Side-chain replacements in a minibinder against a Clostridium GIY-YIG protein

The target was a GIY-YIG catalytic domain-containing protein from Clostridium. Its site centred on a helix with a largely aromatic face, bordered by charged and polar side chains.

Target sequence: MKIISGIYKIEDFKTGNVYVGSADQDNGIKKRWSNHLTHLRNGEHYYKELQEPYKIDKNRIKWEILEECGDDELQERENYWIYYCSLVDGWTVINKQKNAVRKSKVKDKSKMIKAQTGENNGHCTKLTKENVFQILNMVKKGIDREKIAAKFDIYPSYISRFGKDRWVKAYKEWKEKEIVTSANVQPH

Starting minibinder, 68 residues: QVFTPEEERKVRFAERFARGMYRDGISREQIRNFMEYAFAQQFPNGSPEQRAEFERRAEAVLDELFNQ

The predicted pose of the binder on its target:
Amino acid sequence: MKIISGIYKIEDFKTGNVYVGSADQDNGIKKRWSNHLTHLRNGEHYYKELQEPYKIDKNRIKWEILEECGDDELQERENYWIYYCSLVDGWTVINKQKNAVRKSKVKDKSKMIKAQTGENNGHCTKLTKENVFQILNMVKKGIDREKIAAKFDIYPSYISRFGKDRWVKAYKEWKEKEIVTSANVQPH
Amino acid sequence: QVFTPEEERKVRFAERFARGMYRDGISREQIRNFMEYAFAQQFPNGSPEQRAEFERRAEAVLDELFNQ
């Protein structure tokens, strides 16, 4: 079993509540997740923002590795990810301590763990203009934003930015095409 | 050389992180605030020259991202 040290998140996909955690090489992310899950199953998780949803529908709780990194980078990277998540529209960081303060034991520095580019692989899908048009059409049809977001590997809140500060030109083109199409179909 | 190789690695990591923030819908102003936070954390005793160069590179990244 591979032991992964790094930064992870636990999210309630319905509310956007996000917990950012980390795991060192001695324990690993999988062990940390096992401990979280044990607490959730026993009804004793420290964060009610995760405990309550888990009791209703455990499938609302999503688990994701944000970044694999070395023990000596954990505090810095956890702080960066907490900051990052606090900026995402629709997310609420639930960490009771917003600046990670790890009381870590002295680590053997002979184990160097290369940082992965997980932020590019785990959070970001490069959308095309055609993808943006598809997303806008699906929203117009009333398709659930969470389903749309999952399909395109983006956050539901990112869709709300279309036409505001993301894909502004594409949104205007889509809207103009919508107006022209409606006008052409209107004879009665 | 304004940044040592180790310092340069930290700057490049912050730049890559900012690109991820852009893709996830975070505003230009908030990404700039993140870059300022990153400089303060990584370079608490940074020289005025290092600050100016970091700010120049941060704005260059933001210009690249938001001019598409």

All structures and outcomes here came from computation, with nothing measured in an assay. In the starting model, Phe13, Phe17 and Met21 of binder helix 1 lay along a strip formed by target Glu67, Arg77, Tyr80, Trp81 and Tyr84. Phe34, Tyr37 and Ala38 of binder helix 2 together covered target Tyr80 and Tyr83, and Ile26, in the connecting loop, rested against target Leu87 and Val88. Each mutant was made from, and compared with, the best design up to that point, called the parent sequence. All replacements were in the binder.

1. Asp24Arg + Gln42Glu. Computed binding went down sharply. In the parent sequence, Asp24 of helix 1 had hydrogen-bonded to target Tyr84 and lain against target Tyr155, while Gln42 of helix 2 had hydrogen-bonded to target Glu76 and Tyr80. The mutant could not be placed reliably on the target. A new carboxylate beside target Glu76 may have been repelled, and the long, positive arginine may have suited its site poorly, but the two effects could not be separated. Neither replacement was kept.

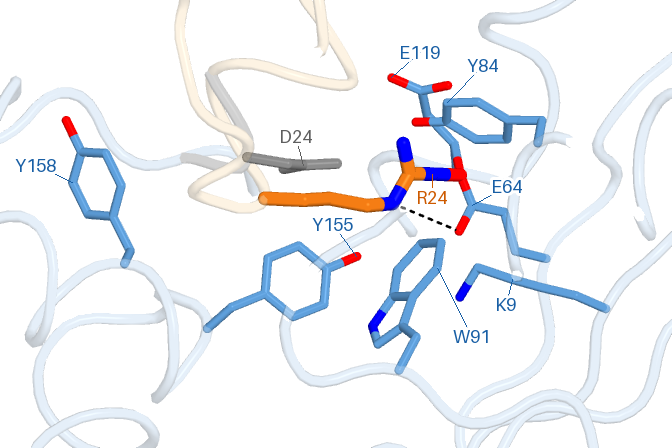
Asp24Arg, with the old side chain in gray, the new one in orange, and target residues including Tyr84, Glu119 and Tyr155 in blue. These views use one predicted model apiece and draw its polar contacts as dashes; the discussion ignores those that don't recur across predictions.

2. Gly20Ser + Asp24Glu. Predicted affinity increased. On helix 1, Gly20 had only grazed target Glu119, and Ser20 now brushed target Tyr84 and Met112. Glu24 stayed against target Tyr84, exchanging the hydrogen bond to it for a salt bridge with target Lys114. The binder shifted, its Tyr22 leaving target Arg166 and its Gly25 leaving target Arg161. Glutamate's longer reach may have helped, as may the removal of a flexible glycine from a helix, though neither was tested alone. This mutant became the parent sequence.

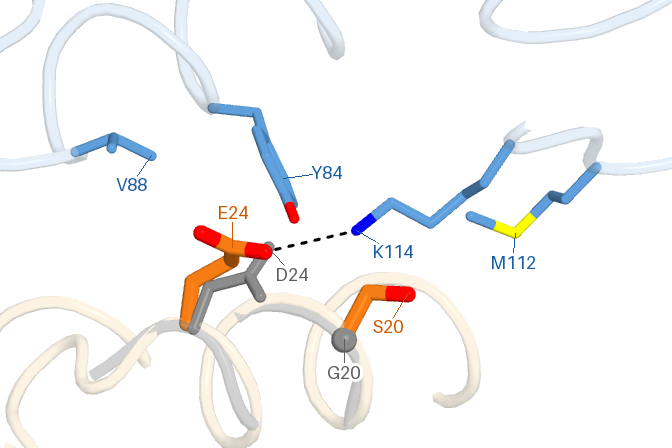
Gly20Ser + Asp24Glu near target Tyr84, Val88, Met112 and Lys114, with the old binder overlaid on the new pose.

3. Phe17Met + Pro48Asp. The pair was predicted to be harmful. Phe17, on helix 1, had nestled among target Tyr80, Trp81, Tyr84 and Met112, whereas Met17 reached only Trp81 and Tyr84. Position 48, on helix 3, made no lasting target contact in either form. The binder moved and gained hydrogen bonds to target Tyr80 and Tyr84, but its Gln41 lost one to target Asn79, and its Glu24 and Gln30 lost packing. A flexible thioether probably filled this aromatic cluster less well than a flat ring. The parent sequence was retained.

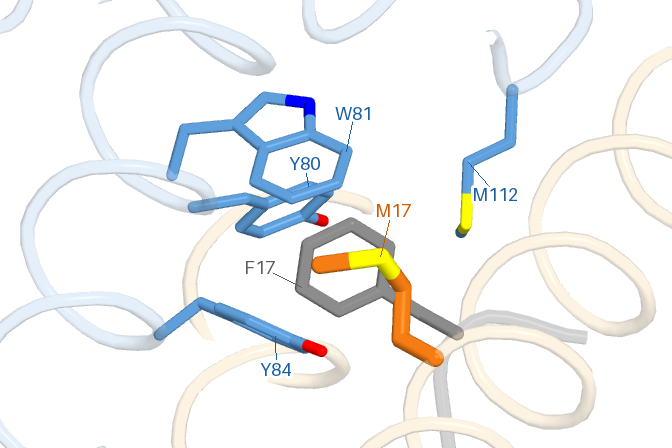
Phe17Met among target Tyr80, Trp81, Tyr84 and Met112.

4. Phe17Met. With this replacement alone, predicted affinity decreased greatly. No dependable binding mode emerged once the ring facing target Tyr80, Trp81, Tyr84 and Met112 was gone, which pointed to Phe17 as an anchor. Pro48Asp had apparently softened the loss in mutant 3, for reasons the contacts did not reveal. Phe17 stayed.

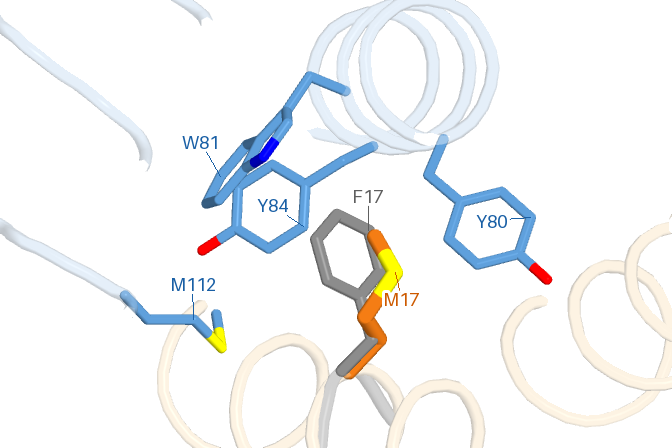
Phe17Met overlaid on the parent pose, beside target Tyr80, Trp81, Tyr84 and Met112.

5. Gln41Asn. Computed binding went down. From helix 2, Gln41 had hydrogen-bonded to target Asn79 and to the backbone of target Glu76. In a shifted pose, Asn41 made neither bond and leaned on target Tyr80 instead. Being one methylene shorter, the amide seemed unable to reach its partners in this sequence context. The replacement was set aside.

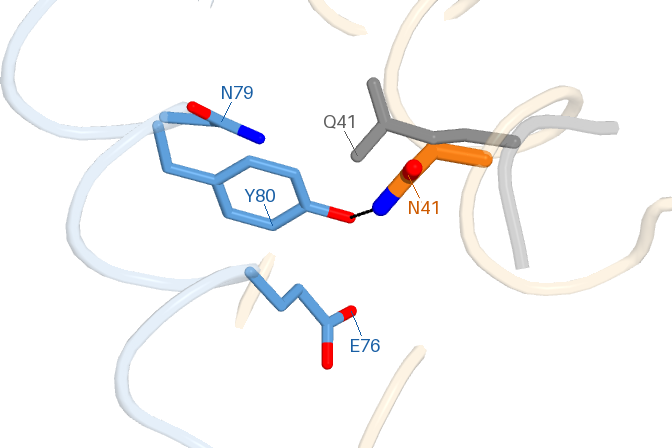
Gln41Asn with target Glu76, Asn79 and Tyr80.

6. Arg16Gln + Phe34Lys. A large decrease in predicted affinity followed. Arg16 of helix 1 had only skimmed target Met112, but Phe34 of helix 2 had sat against target Tyr80 and Tyr83. The mutant's position on the target was uncertain. Putting a charged amine where a ring had been packed was the likelier cause, although a contribution from Arg16Gln could not be excluded. Both were discarded.

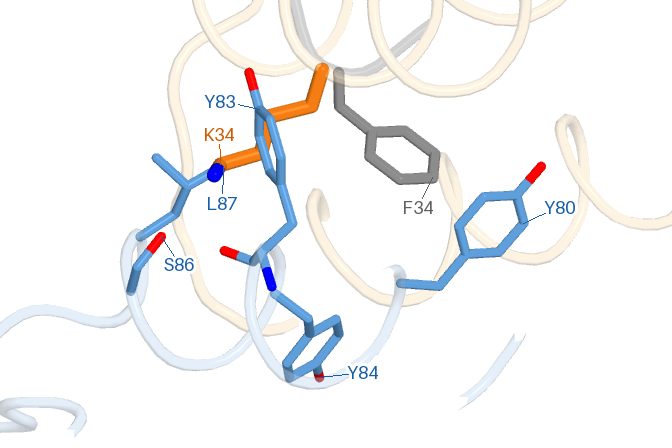
Phe34Lys overlaid on the parent pose, near target Tyr80, Tyr83, Tyr84 and Leu87.

7. Ser20Met + Phe34Met. These replacements were predicted to be very harmful. Binder Ser20 had made light contact with target Tyr84 and Met112, and binder Phe34 had covered target Tyr80 and Tyr83; with methionine at both, no credible complex formed. Hydrophobicity without a ring may have been insufficient at position 34, or the longer side chain at position 20 may have crowded the interface. The parent sequence stood.

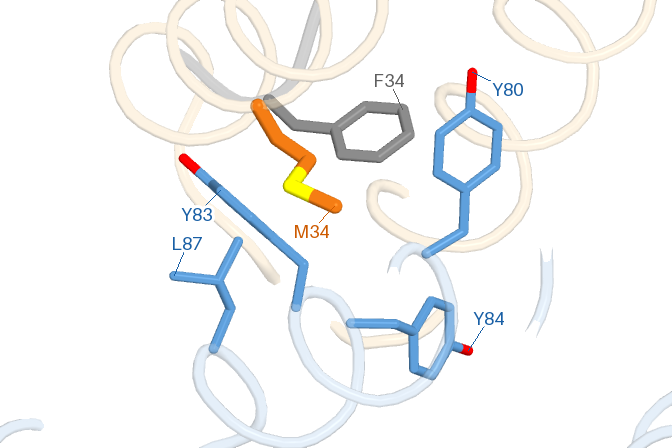
Phe34Met overlaid on the parent pose, with target Tyr80, Tyr83, Tyr84 and Leu87.

8. Arg9Glu + Gln30Glu. Computed binding went down steeply. Arg9 of helix 1 had been just within reach of target Asp108, and Gln30 of helix 2 had rested on target Leu87. The mutant's contacts could not be assigned with confidence. One new carboxylate would have approached an acid and the other a hydrophobic side chain, so either could have been unfavorable, though such modest contacts did not fully explain the size of the loss. Neither was carried forward.

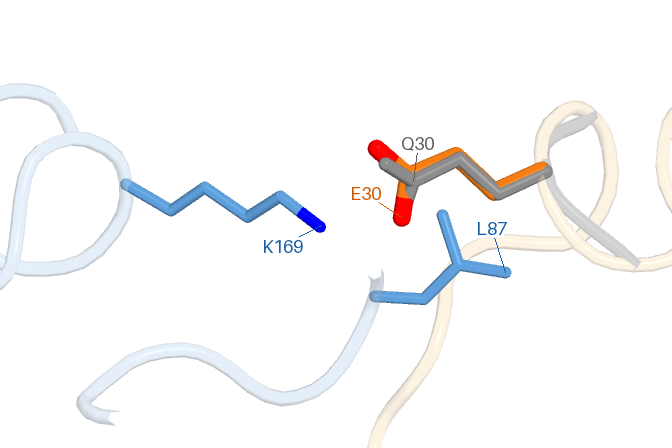
Gln30Glu overlaid on the parent pose, beside target Leu87 and Lys169.

9. Gln42Ser. The replacement was predicted to be harmless, leaving computed binding about the same. Ser42 kept the hydrogen bonds to target Glu76 and Tyr80 but lacked glutamine's packing against that tyrosine. As the binder shifted, its Ser20 gained a hydrogen bond to target Tyr84. A small hydroxyl thus appeared sufficient for the polar role of this helix 2 position. With no clear gain, the parent sequence was unchanged.

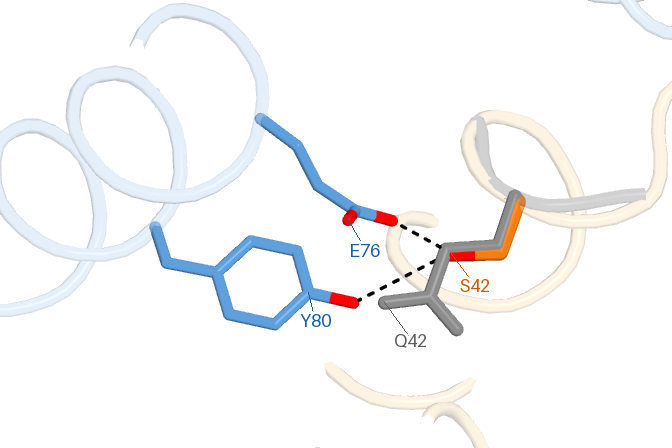
Gln42Ser with target Glu76 and Tyr80, the old binder overlaid on the new pose.

10. Arg9Glu + Phe13Val. Predicted affinity decreased markedly. On helix 1, Phe13 had spread across target Glu67, Arg77, Tyr80, Ser110 and Met112, while Arg9 had scarcely met target Asp108. The mutant found no well-defined pose. Valine, short and branched, probably could not span the surface the ring had covered. However, Arg9Glu had also been present in mutant 8 and might have contributed to both losses. The pair was dropped.

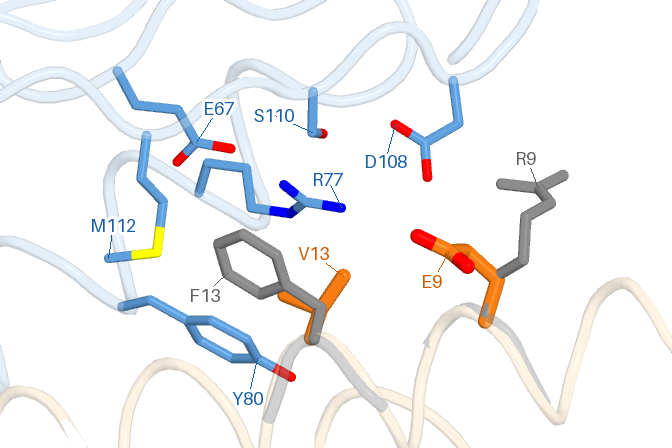
Arg9Glu + Phe13Val overlaid on the parent pose, near target Glu67, Arg77, Tyr80 and Asp108.

11. Gln41Asn + Gln42Ser. Computed binding went up. Asn41 now made the hydrogen bonds that Gln41 had made, to target Asn79 and the Glu76 backbone, and also packed against target Glu76 and Tyr80. Ser42 retained the bonds to target Glu76 and Tyr80. In the adjusted pose, binder Ala14 met target Tyr80 and binder Tyr37 met target Asn79. Singly, on the same parent sequence, these replacements had been predicted to be harmful and neutral, so the gain belonged to the combination. Shortening both neighbors plausibly let helix 2 settle close enough for asparagine to reach. This mutant became the parent sequence.

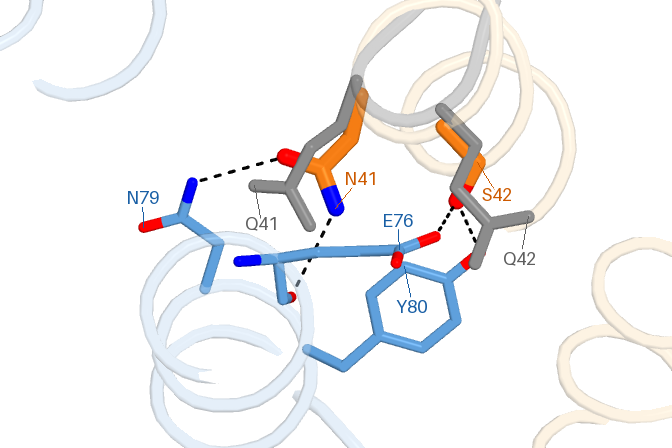
Gln41Asn + Gln42Ser facing target Glu76, Asn79 and Tyr80, with the old binder overlaid on the new pose.

12. Glu24Trp + Ile26Asp. The combination was predicted to be strongly harmful. In the current parent sequence, Glu24 had packed against and hydrogen-bonded to target Tyr84, and loop residue Ile26 had lain on target Leu87. No trustworthy pose was obtained for the mutant. Aspartate would be a poor partner for leucine, and the bulky indole may not have fitted at the end of helix 1, but neither was isolated. Both were rejected.

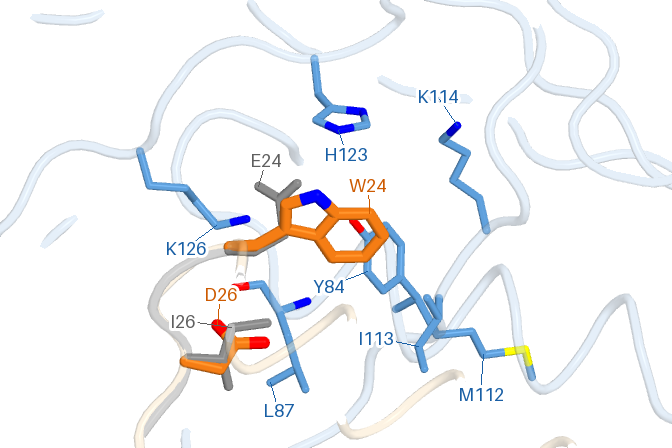
Glu24Trp + Ile26Asp overlaid on the parent pose, with target residues including Tyr84, Leu87 and Lys114.

13. Lys10Asn + Phe34Tyr. Predicted affinity decreased by a wide margin. Lys10 of helix 1 had formed a salt bridge with target Glu76, which neutral asparagine could not reproduce. Tyrosine preserved the ring that had faced target Tyr80 and Tyr83, but added a hydroxyl that may have lacked room or a partner. The modelled complex was too uncertain to distinguish these explanations, and the parent sequence was kept.

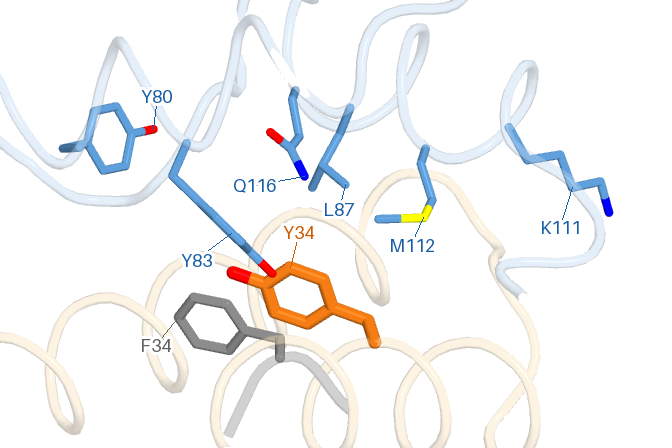
Phe34Tyr with target residues including Tyr80, Tyr83 and Leu87.

14. Glu24Arg + Tyr37Arg. Computed binding went far down. Binder Glu24 had hydrogen-bonded to target Tyr84, and Tyr37 of helix 2 had contacted target Asn79, Tyr83, Val101 and Arg102. The mutant had no convincing placement. Arginine at position 37 removed a ring and may have been repelled by target Arg102. The charge reversal at position 24, also present in mutant 1, was another possible cause. Neither replacement was adopted.

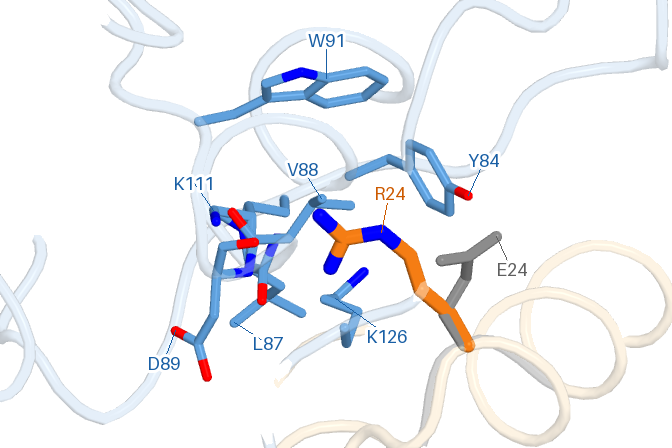
Glu24Arg overlaid on the parent pose, near target Tyr84, Leu87, Val88 and Asp89.

15. Lys10Ile + Phe13Gln. This pair was predicted to be severely harmful. It removed both the salt bridge from binder Lys10 to target Glu76 and the ring that had lain over target Glu67, Arg77 and Tyr80, and no reliable pose remained. The result agreed with mutant 10 in suggesting a need for an aromatic residue at position 13, although a second replacement clouded each case. The parent sequence was left as it was.

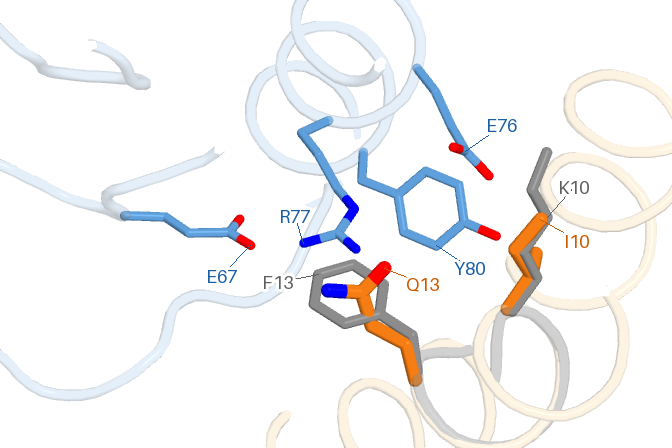
Lys10Ile + Phe13Gln overlaid on the parent pose, beside target Glu67, Glu76, Arg77 and Tyr80.

16. Phe13Tyr. The replacement was predicted to be helpful. Tyr13 preserved the ring's packing against target Glu67, Arg77 and Tyr80 and added a hydrogen bond to that glutamate. The binder shifted and its Lys10 lost the salt bridge to target Glu76, so that bridge was dispensable here. Tyrosine probably suited this spot because it lay where the aromatic patch met charged residues, which gave its hydroxyl an acceptor. The replacement was kept.

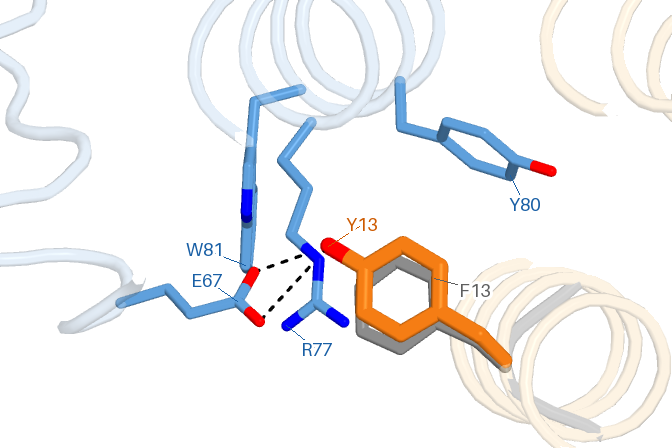
Phe13Tyr with target Glu67, Arg77, Tyr80 and Trp81, the old binder overlaid on the new pose.

Mutant 16 was the best design overall. It carried Phe13Tyr + Gly20Ser + Asp24Glu + Gln41Asn + Gln42Ser, its predicted affinity was far above that of the starting design, and its interface was modelled with confidence.

Final sequence: QVFTPEEERKVRYAERFARSMYREGISREQIRNFMEYAFANSFPNGSPEQRAEFERRAEAVLDELFNQ

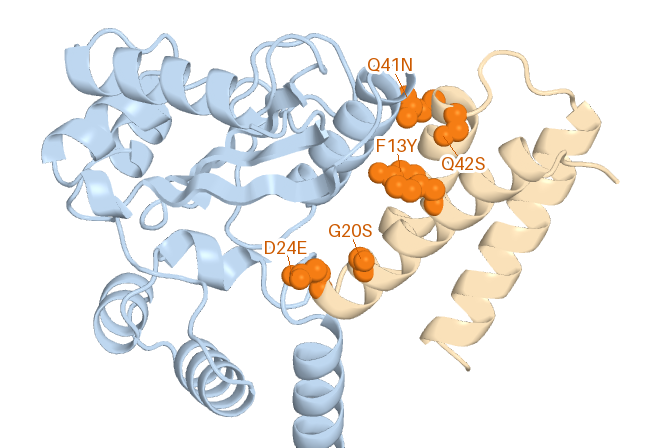
The whole final complex, with the target in pale blue, the binder in pale orange, and side chains that differ from the start as orange spheres.

Taken together, the predictions favored aromatic packing around target Tyr80, Trp81, Tyr83 and Tyr84, supplied by binder Phe17, Phe34 and Tyr37. The evidence was firmest for Phe17, since the other two were only replaced within pairs. Small binder residues, Ala14, Ala38 and Ser20, fitted against the target's tyrosines, while binder Met21 and Ile26 gave target Leu87 hydrophobic cover.

At the rim, the predictions favored polar groups of suitable reach: binder Tyr13 for target Glu67, and the short pair Asn41 and Ser42, introduced together, for target Glu76, Asn79 and Tyr80. Binder Glu24 was favored in company with Ser20, though in the final model it only packed against target Tyr84. The clearest things to avoid in the binder were methionine at position 17 and shortening position 41 alone. On the weaker evidence of paired replacements, the predictions also disfavored losing the ring at 13 or 37, lysine, methionine or tyrosine at 34, arginine or tryptophan at 24, and new acidic side chains at 9, 26, 30 or 42.